A binder for this site on an EthD family reductase from a Gammaproteobacteria bacterium faced a mixed chemical problem. Small nonpolar side chains lay among acids and amides on a helical surface, next to a loop and strand with backbone groups available for hydrogen bonding. The binder was a nanobody, numbered here sequentially along its chain. All structures and binding outcomes were computed, and none was checked by experiment.

Target sequence: MLKVLVLVHRRPGLTHEEFTRGYRDEVGPAVAQNVPGVIRYAQNHHPQQRDGSDAPWDGVGELWLADLAAWQRVQEFAASPAGQAVVDLEAKYIDRSRMTILVCDEVVMKDDGAEMPRPPQPLPADSGGAGGTASGA

Starting nanobody: QVQLAESGGGLVQPGGSLRLSCSASGGNLSVFDVGWYRQAPGKQRELVASISAYDGGKTNYADSVKGRFTISRDNVEKRVYLEMNNLKPEDTAVYYCNAKVGSKEYWGQGTQVTVSS

Predicted structure:
Amino acid sequence: MLKVLVLVHRRPGLTHEEFTRGYRDEVGPAVAQNVPGVIRYAQNHHPQQRDGSDAPWDGVGELWLADLAAWQRVQEFAASPAGQAVVDLEAKYIDRSRMTILVCDEVVMKDDGAEMPRPPQPLPADSGGAGGTASGA
Amino acid sequence: QVQLAESGGGLVQPGGSLRLSCSASGGNLSVFDVGWYRQAPGKQRELVASISAYDGGKTNYADSVKGRFTISRDNVEKRVYLEMNNLKPEDTAVYYCNAKVGSKEYWGQGTQVTVSS
């Protein structure tokens, strides 16, 4: 199982709060819904509002992928016309010039078998009651 | 279809300067690892400079151009530049933009740089 960590910094001129909301509520769903080959996606946020703008990151994305070929397809998606909307949305909140990507083999040292909480998945746009019940999650 | 286009080549006197530009159609150059290569007649194509898409845009330079050439990326214009200062006759070559993403690699058609008195 390949793990990709994406360390991001907020775009200059944004407050931390504006970045956090945009990254969580707009970028997160867009990546989850559109990027191919991602088995699991999670975002890591600072646990509290921070006044210090010197933090070494403003957010950390985690992608679980089957292998290196899957990661290459993610990169090719980002470069393609199909990925343009996601890349542009990222650029609205993220300073891409400061983005750091770490491609890792994950070695799990302890796992007590507990299931980790996950946010509800957004409903697909195609049929399943695009109505408001999924948005309540 | 990603296609790369170079511009900014030409004839310049020794000690002069040129700025090469690379752009892409059919793709967003800001997510590519980009390099400038050059090939003089009778020589192998060689890496001149490169800039990473990530990790703060790490750069690398051939020893022969360090201190004279600068590679940079403009994410607003979606272009990669090569600033060439203090040009020497031995810098005369066709300069190629190279862009890599995932398993894909693309080359431009090249632009001629000629340094002659």

In the starting model, the binder's CDR1 and CDR3 loops lay against the helical surface around target Ala79, while CDR2 reached target Met99 and Ile101. Each round mutated the best design so far, called the parent.

Round 1 introduced V101R in CDR3, and the nanobody was predicted to bind far less readily. Binder Val101 had rested against target Gln75 and Ala79, whereas the arginine variant could not be placed reliably. A long, charged side chain probably suited this small nonpolar contact poorly.

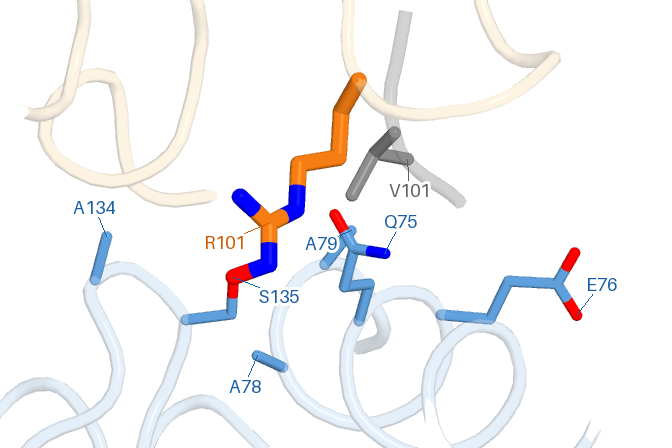
V101R near target Gln75, Glu76 and Ala79, with the old side chain in gray, the new one in orange and target residues in blue. In every panel, a dashed line is a polar contact in that particular model; some don't hold up in repeat predictions, and the text doesn't count them.

Engineered into CDR2 in round 2, S52G tightened predicted binding and was carried forward. Neither serine nor glycine kept a steady contact with the target. Nearby, however, new backbone hydrogen bonds joined binder Tyr54 to target Ile101 and binder Gly56 to target Met99, and the binder's framework Asn75 met target Arg96. Glycine may have freed the loop to adopt this backbone pairing.

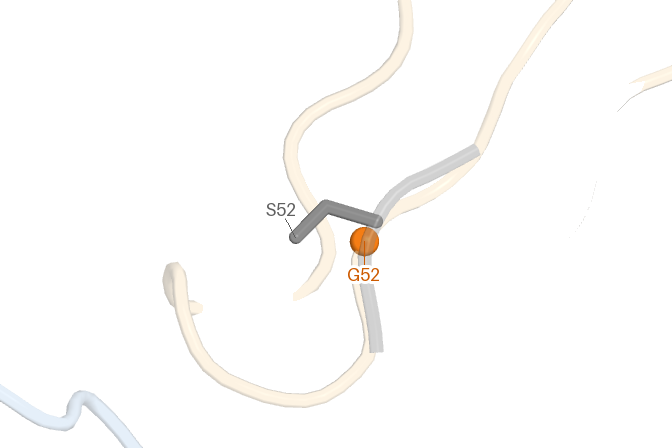
S52G, with no target residue close enough to be drawn.

Judged against this new parent, D55N in CDR2 diminished predicted binding in round 3. Binder Asp55 had only grazed target Met99 and Thr100. Asparagine leaned on Thr100 and hydrogen-bonded to the target backbone at Met99 and Ile101, but the binder lost its Tyr54 and Gly56 pairing and its Asn75 contact. The local gains apparently did not repay those losses.

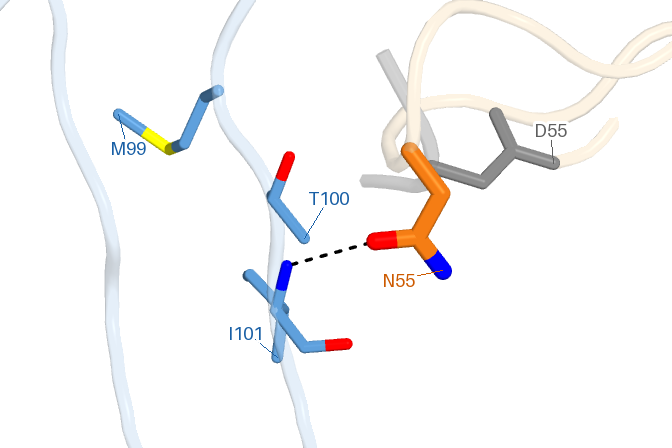
D55N beside target Met99, Thr100 and Ile101.

When G56F entered CDR2 in round 4, predicted binding declined. Phenylalanine lay against target Arg98, and its backbone bonded to target Ser97 where glycine's had bonded to Met99. Binder Asp55 took over Met99, while the binder's Tyr54 backbone bond and Asn75 contact disappeared. The loop seemed to have slipped into a less favorable register.

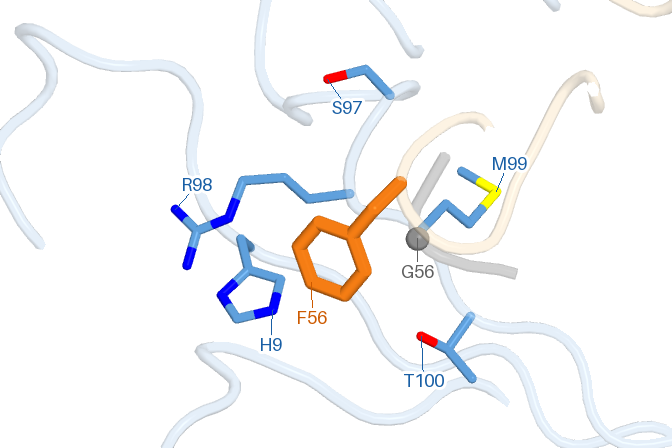
G56F beside target Ser97, Arg98 and Met99.

Round 5 brought Y54E to CDR2, and the nanobody was expected to bind less readily. Binder Tyr54 had nestled against target Met99 and Ile101. Glutamate still touched Ile101 but gave up the backbone bond and the Met99 contact, and binder Asn75 left target Arg96. A carboxylate was probably a poor substitute for an aromatic ring beside these nonpolar side chains.

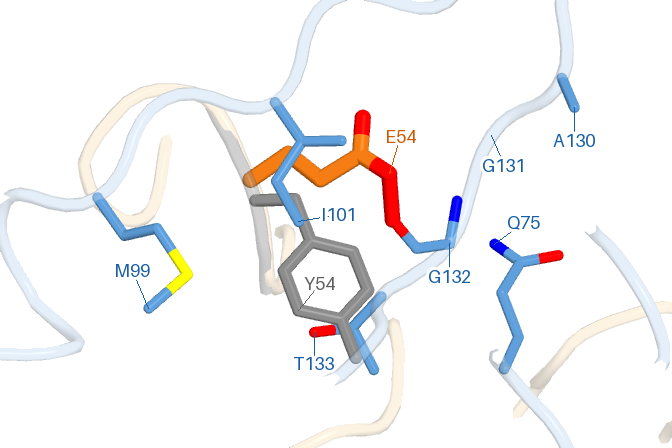
Y54E near target Gln75, Met99 and Ile101.

Made in CDR1 in round 6, N28L loosened modelled binding. Like asparagine, leucine bonded through its backbone to target Ala79 and touched Gln84, and it also reached target Val87. Yet CDR2 slipped into the register seen in round 4, and the binder's Asn75 contact was lost, which may have outweighed the added nonpolar contact.

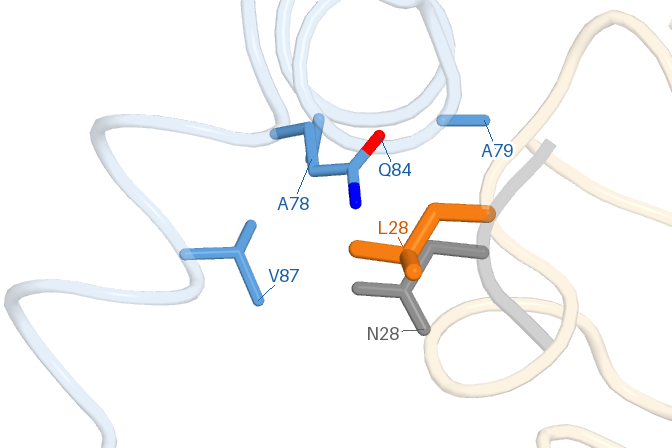
N28L near target Ala79, Gln84 and Val87.

Compared with the parent, Y54N gave weaker predicted binding in round 7. Asparagine touched target Ile101 without tyrosine's backbone bond or its contact with target Met99. CDR2 slipped again, and binder Asn75 disengaged. Since a neutral amide also fell short, charge alone was unlikely to explain round 5; the ring's broad surface seemed to matter.

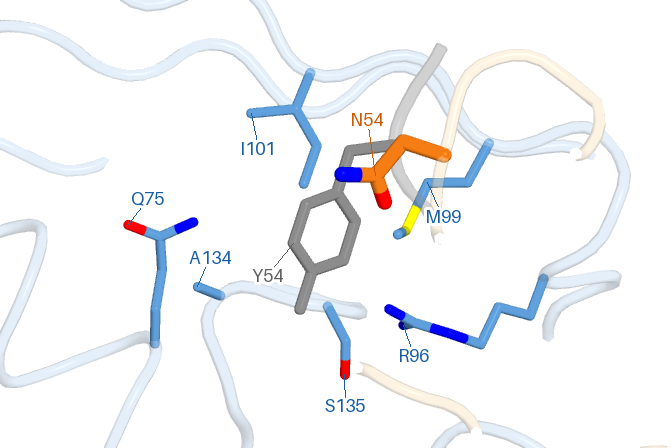
Y54N near target Gln75, Met99 and Ile101.

When F32M was introduced into CDR1 in round 8, predicted binding improved, and the design carrying S52G and F32M became the parent. Methionine rested on target Ala79 as phenylalanine had. Binder Val31 gained contact with target Arg96, while binder Asn28 parted from target Gln84. A flexible nonpolar chain may have let CDR1 settle better than a rigid ring did.

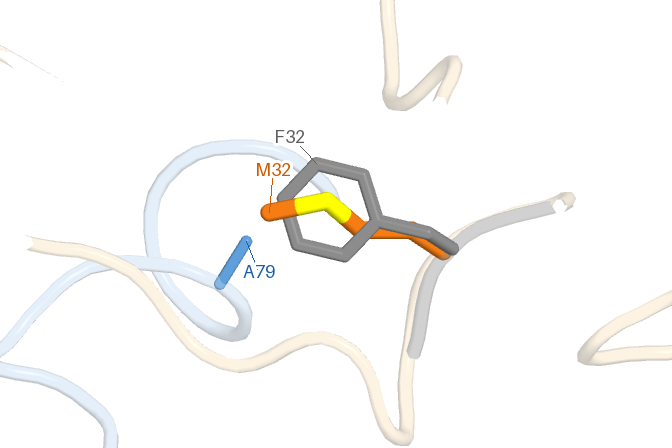
F32M beside target Ala79.

Round 9 placed V31F in CDR1, and the nanobody was predicted to bind less readily. Both side chains contacted target Ala78, Ala79, Val87 and Arg96. The backbone of binder Ser30 gained a hydrogen bond to Arg96, but the CDR2 pairing and the binder's Asn75 contact were lost. The larger ring plausibly displaced neighboring parts of the nanobody.

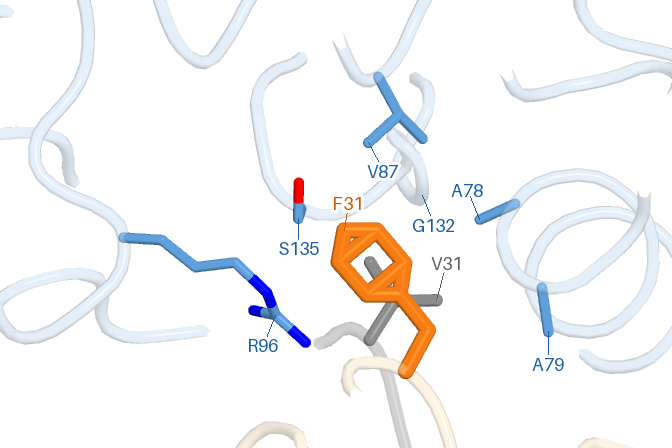
V31F among target Ala78, Ala79, Val87 and Arg96.

Built into CDR1 in round 10, N28V greatly loosened predicted binding. Valine kept asparagine's backbone bond and close contact with target Ala79, and the only loss was between binder Asn75 and target Arg96. The contacts did not explain so large a decline.

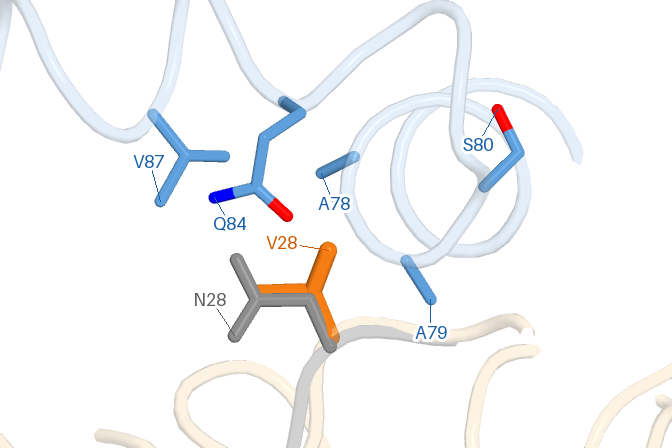
N28V near target Ala79, Gln84 and Val87.

Set against the parent, V31S diminished computed binding in round 11. Serine stayed against target Ala78 and Ala79 and hydrogen-bonded to the Ala78 backbone and target Arg96, while binder Asn28 bonded to target Gln84. However, valine's contact with target Val87 vanished, as did the binder's Asn75 contact. Polar groups must shed water to pair, so the new bonds may have been worth less than valine's nonpolar fit.

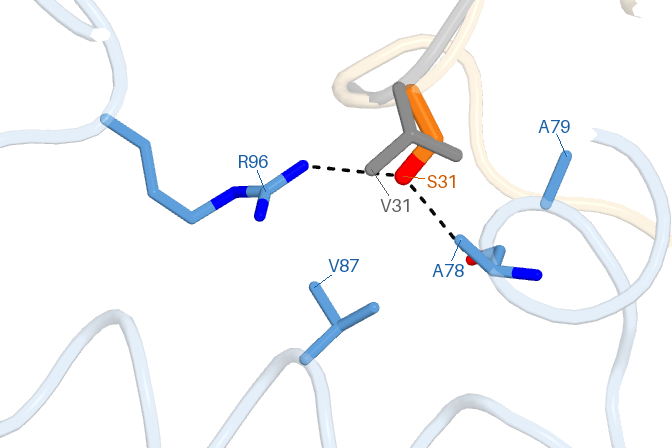
V31S among target Ala78, Ala79, Val87 and Arg96.

When G102A went into CDR3 in round 12, predicted binding declined. Glycine had skimmed target Gln72, Gln75 and Glu76, and alanine pressed against them. Meanwhile target Glu76 lost its hydrogen bonds with binder Ser103 and its contact with binder Lys104. Even a methyl group apparently pushed the adjoining residues away.

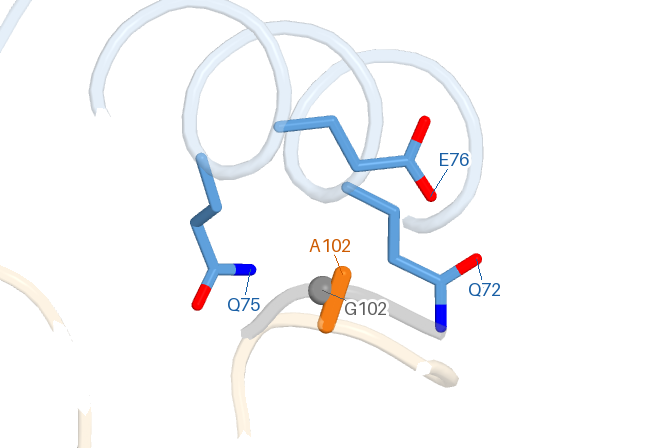
G102A beside target Gln72, Gln75 and Glu76.

Round 13 tested S30A in CDR1, and the nanobody was expected to bind about as before, so the parent was retained. Serine had brushed target Val87 and Arg96, and alanine brushed only Arg96. The hydroxyl seemed to contribute little.

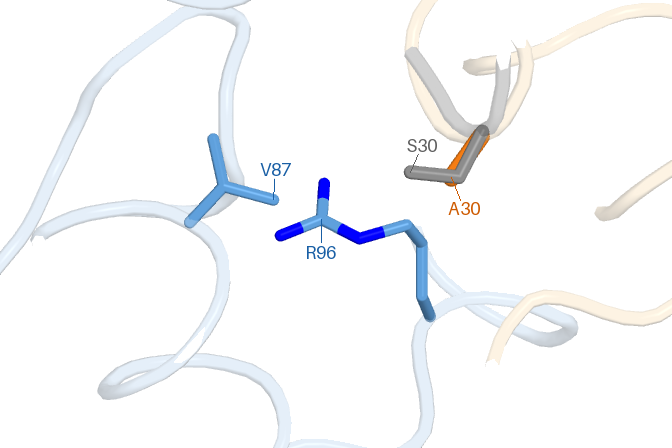
S30A near target Val87 and Arg96.

Engineered into CDR3 in round 14, V101N sharply weakened predicted binding. Asparagine kept valine's contact with target Ala79 but not with Gln75, and the backbone of binder Ser103 no longer bonded to target Glu76. Together with round 1, this suggested a need for a compact nonpolar side chain.

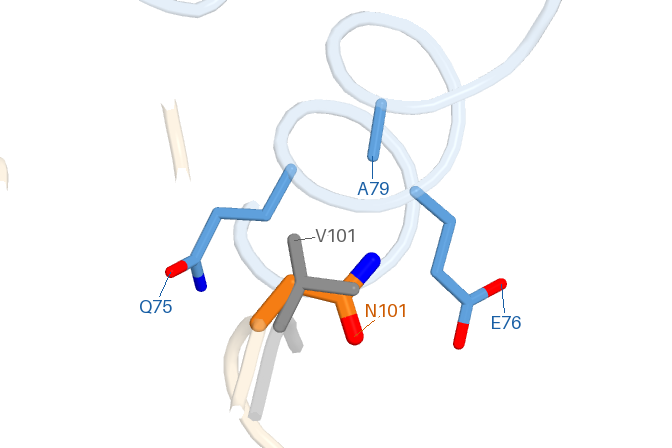
V101N near target Gln75, Glu76 and Ala79.

Relative to the parent, D55S in CDR2 reduced modelled binding in round 15. Where aspartate had made only light contact, serine formed a backbone bond with target Met99. Binder Gly56 shifted to target Ser97, binder Tyr54 lost its backbone bond, and binder Val31 left target Arg96. Both replacements of Asp55 had disrupted the pairing, so aspartate may have helped shape the loop.

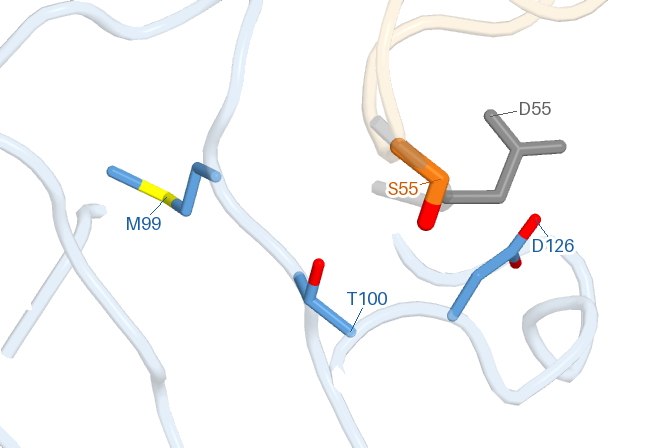
D55S beside target Met99 and Thr100.

When G57S was introduced into CDR2 in round 16, predicted binding fell steeply. Glycine had scarcely reached target Ser97, and serine found no lasting partner. Binder Asn28 regained target Gln84, but the CDR2 pairing dissolved and binder Val31 left target Arg96. The loop may have required a backbone conformation that glycine adopts most easily.

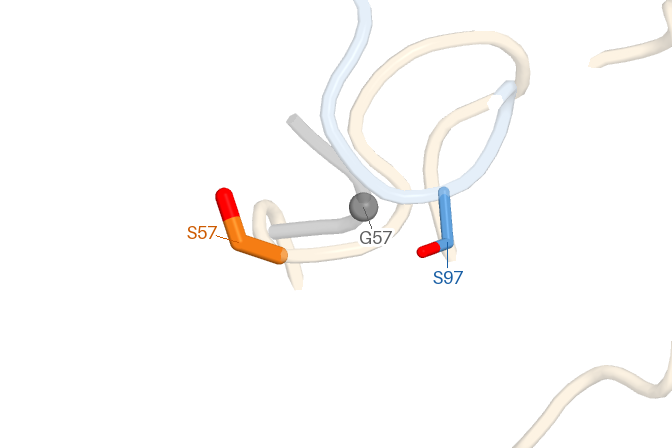
G57S near target Ser97.

The best design overall carried S52G and F32M. It was predicted to bind far better than the starting nanobody, with a confidently modelled interface.

Final nanobody: QVQLAESGGGLVQPGGSLRLSCSASGGNLSVMDVGWYRQAPGKQRELVASIGAYDGGKTNYADSVKGRFTISRDNVEKRVYLEMNNLKPEDTAVYYCNAKVGSKEYWGQGTQVTVSS

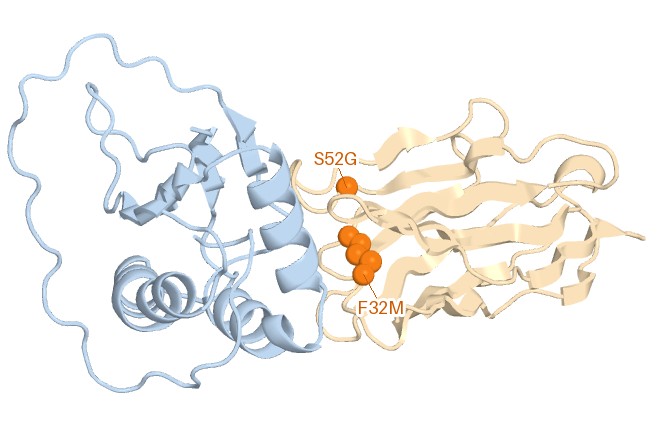
The final complex, with the target in pale blue, the binder in pale orange and the changes S52G and F32M marked by orange spheres.

Along the target's loop and strand, the predictions favored backbone pairing of binder Tyr54 with target Ile101 and binder Gly56 with target Met99. This worked best with an aromatic ring at binder position 54, aspartate at 55, and glycines at 52, 56 and 57.

Around target Ala79, they favored modest nonpolar side chains on the binder: valine at 31 and 101 and flexible methionine at 32. Position 28 preferred asparagine to leucine or valine, while position 30 tolerated alanine. Binder Gly102 appeared to leave Ser103 and Lys104 free to engage target Glu76. From the binder's framework, Asn75 met target Arg96 and Lys78 formed a salt bridge with target Asp88.

The predictions disfavored polar replacements at binder positions 31, 54 and 101, and added bulk at 31, 56, 57 and 102. New contacts at a mutated residue were a poor trade when they came at the cost of the CDR2 pairing or the hold on target Glu76.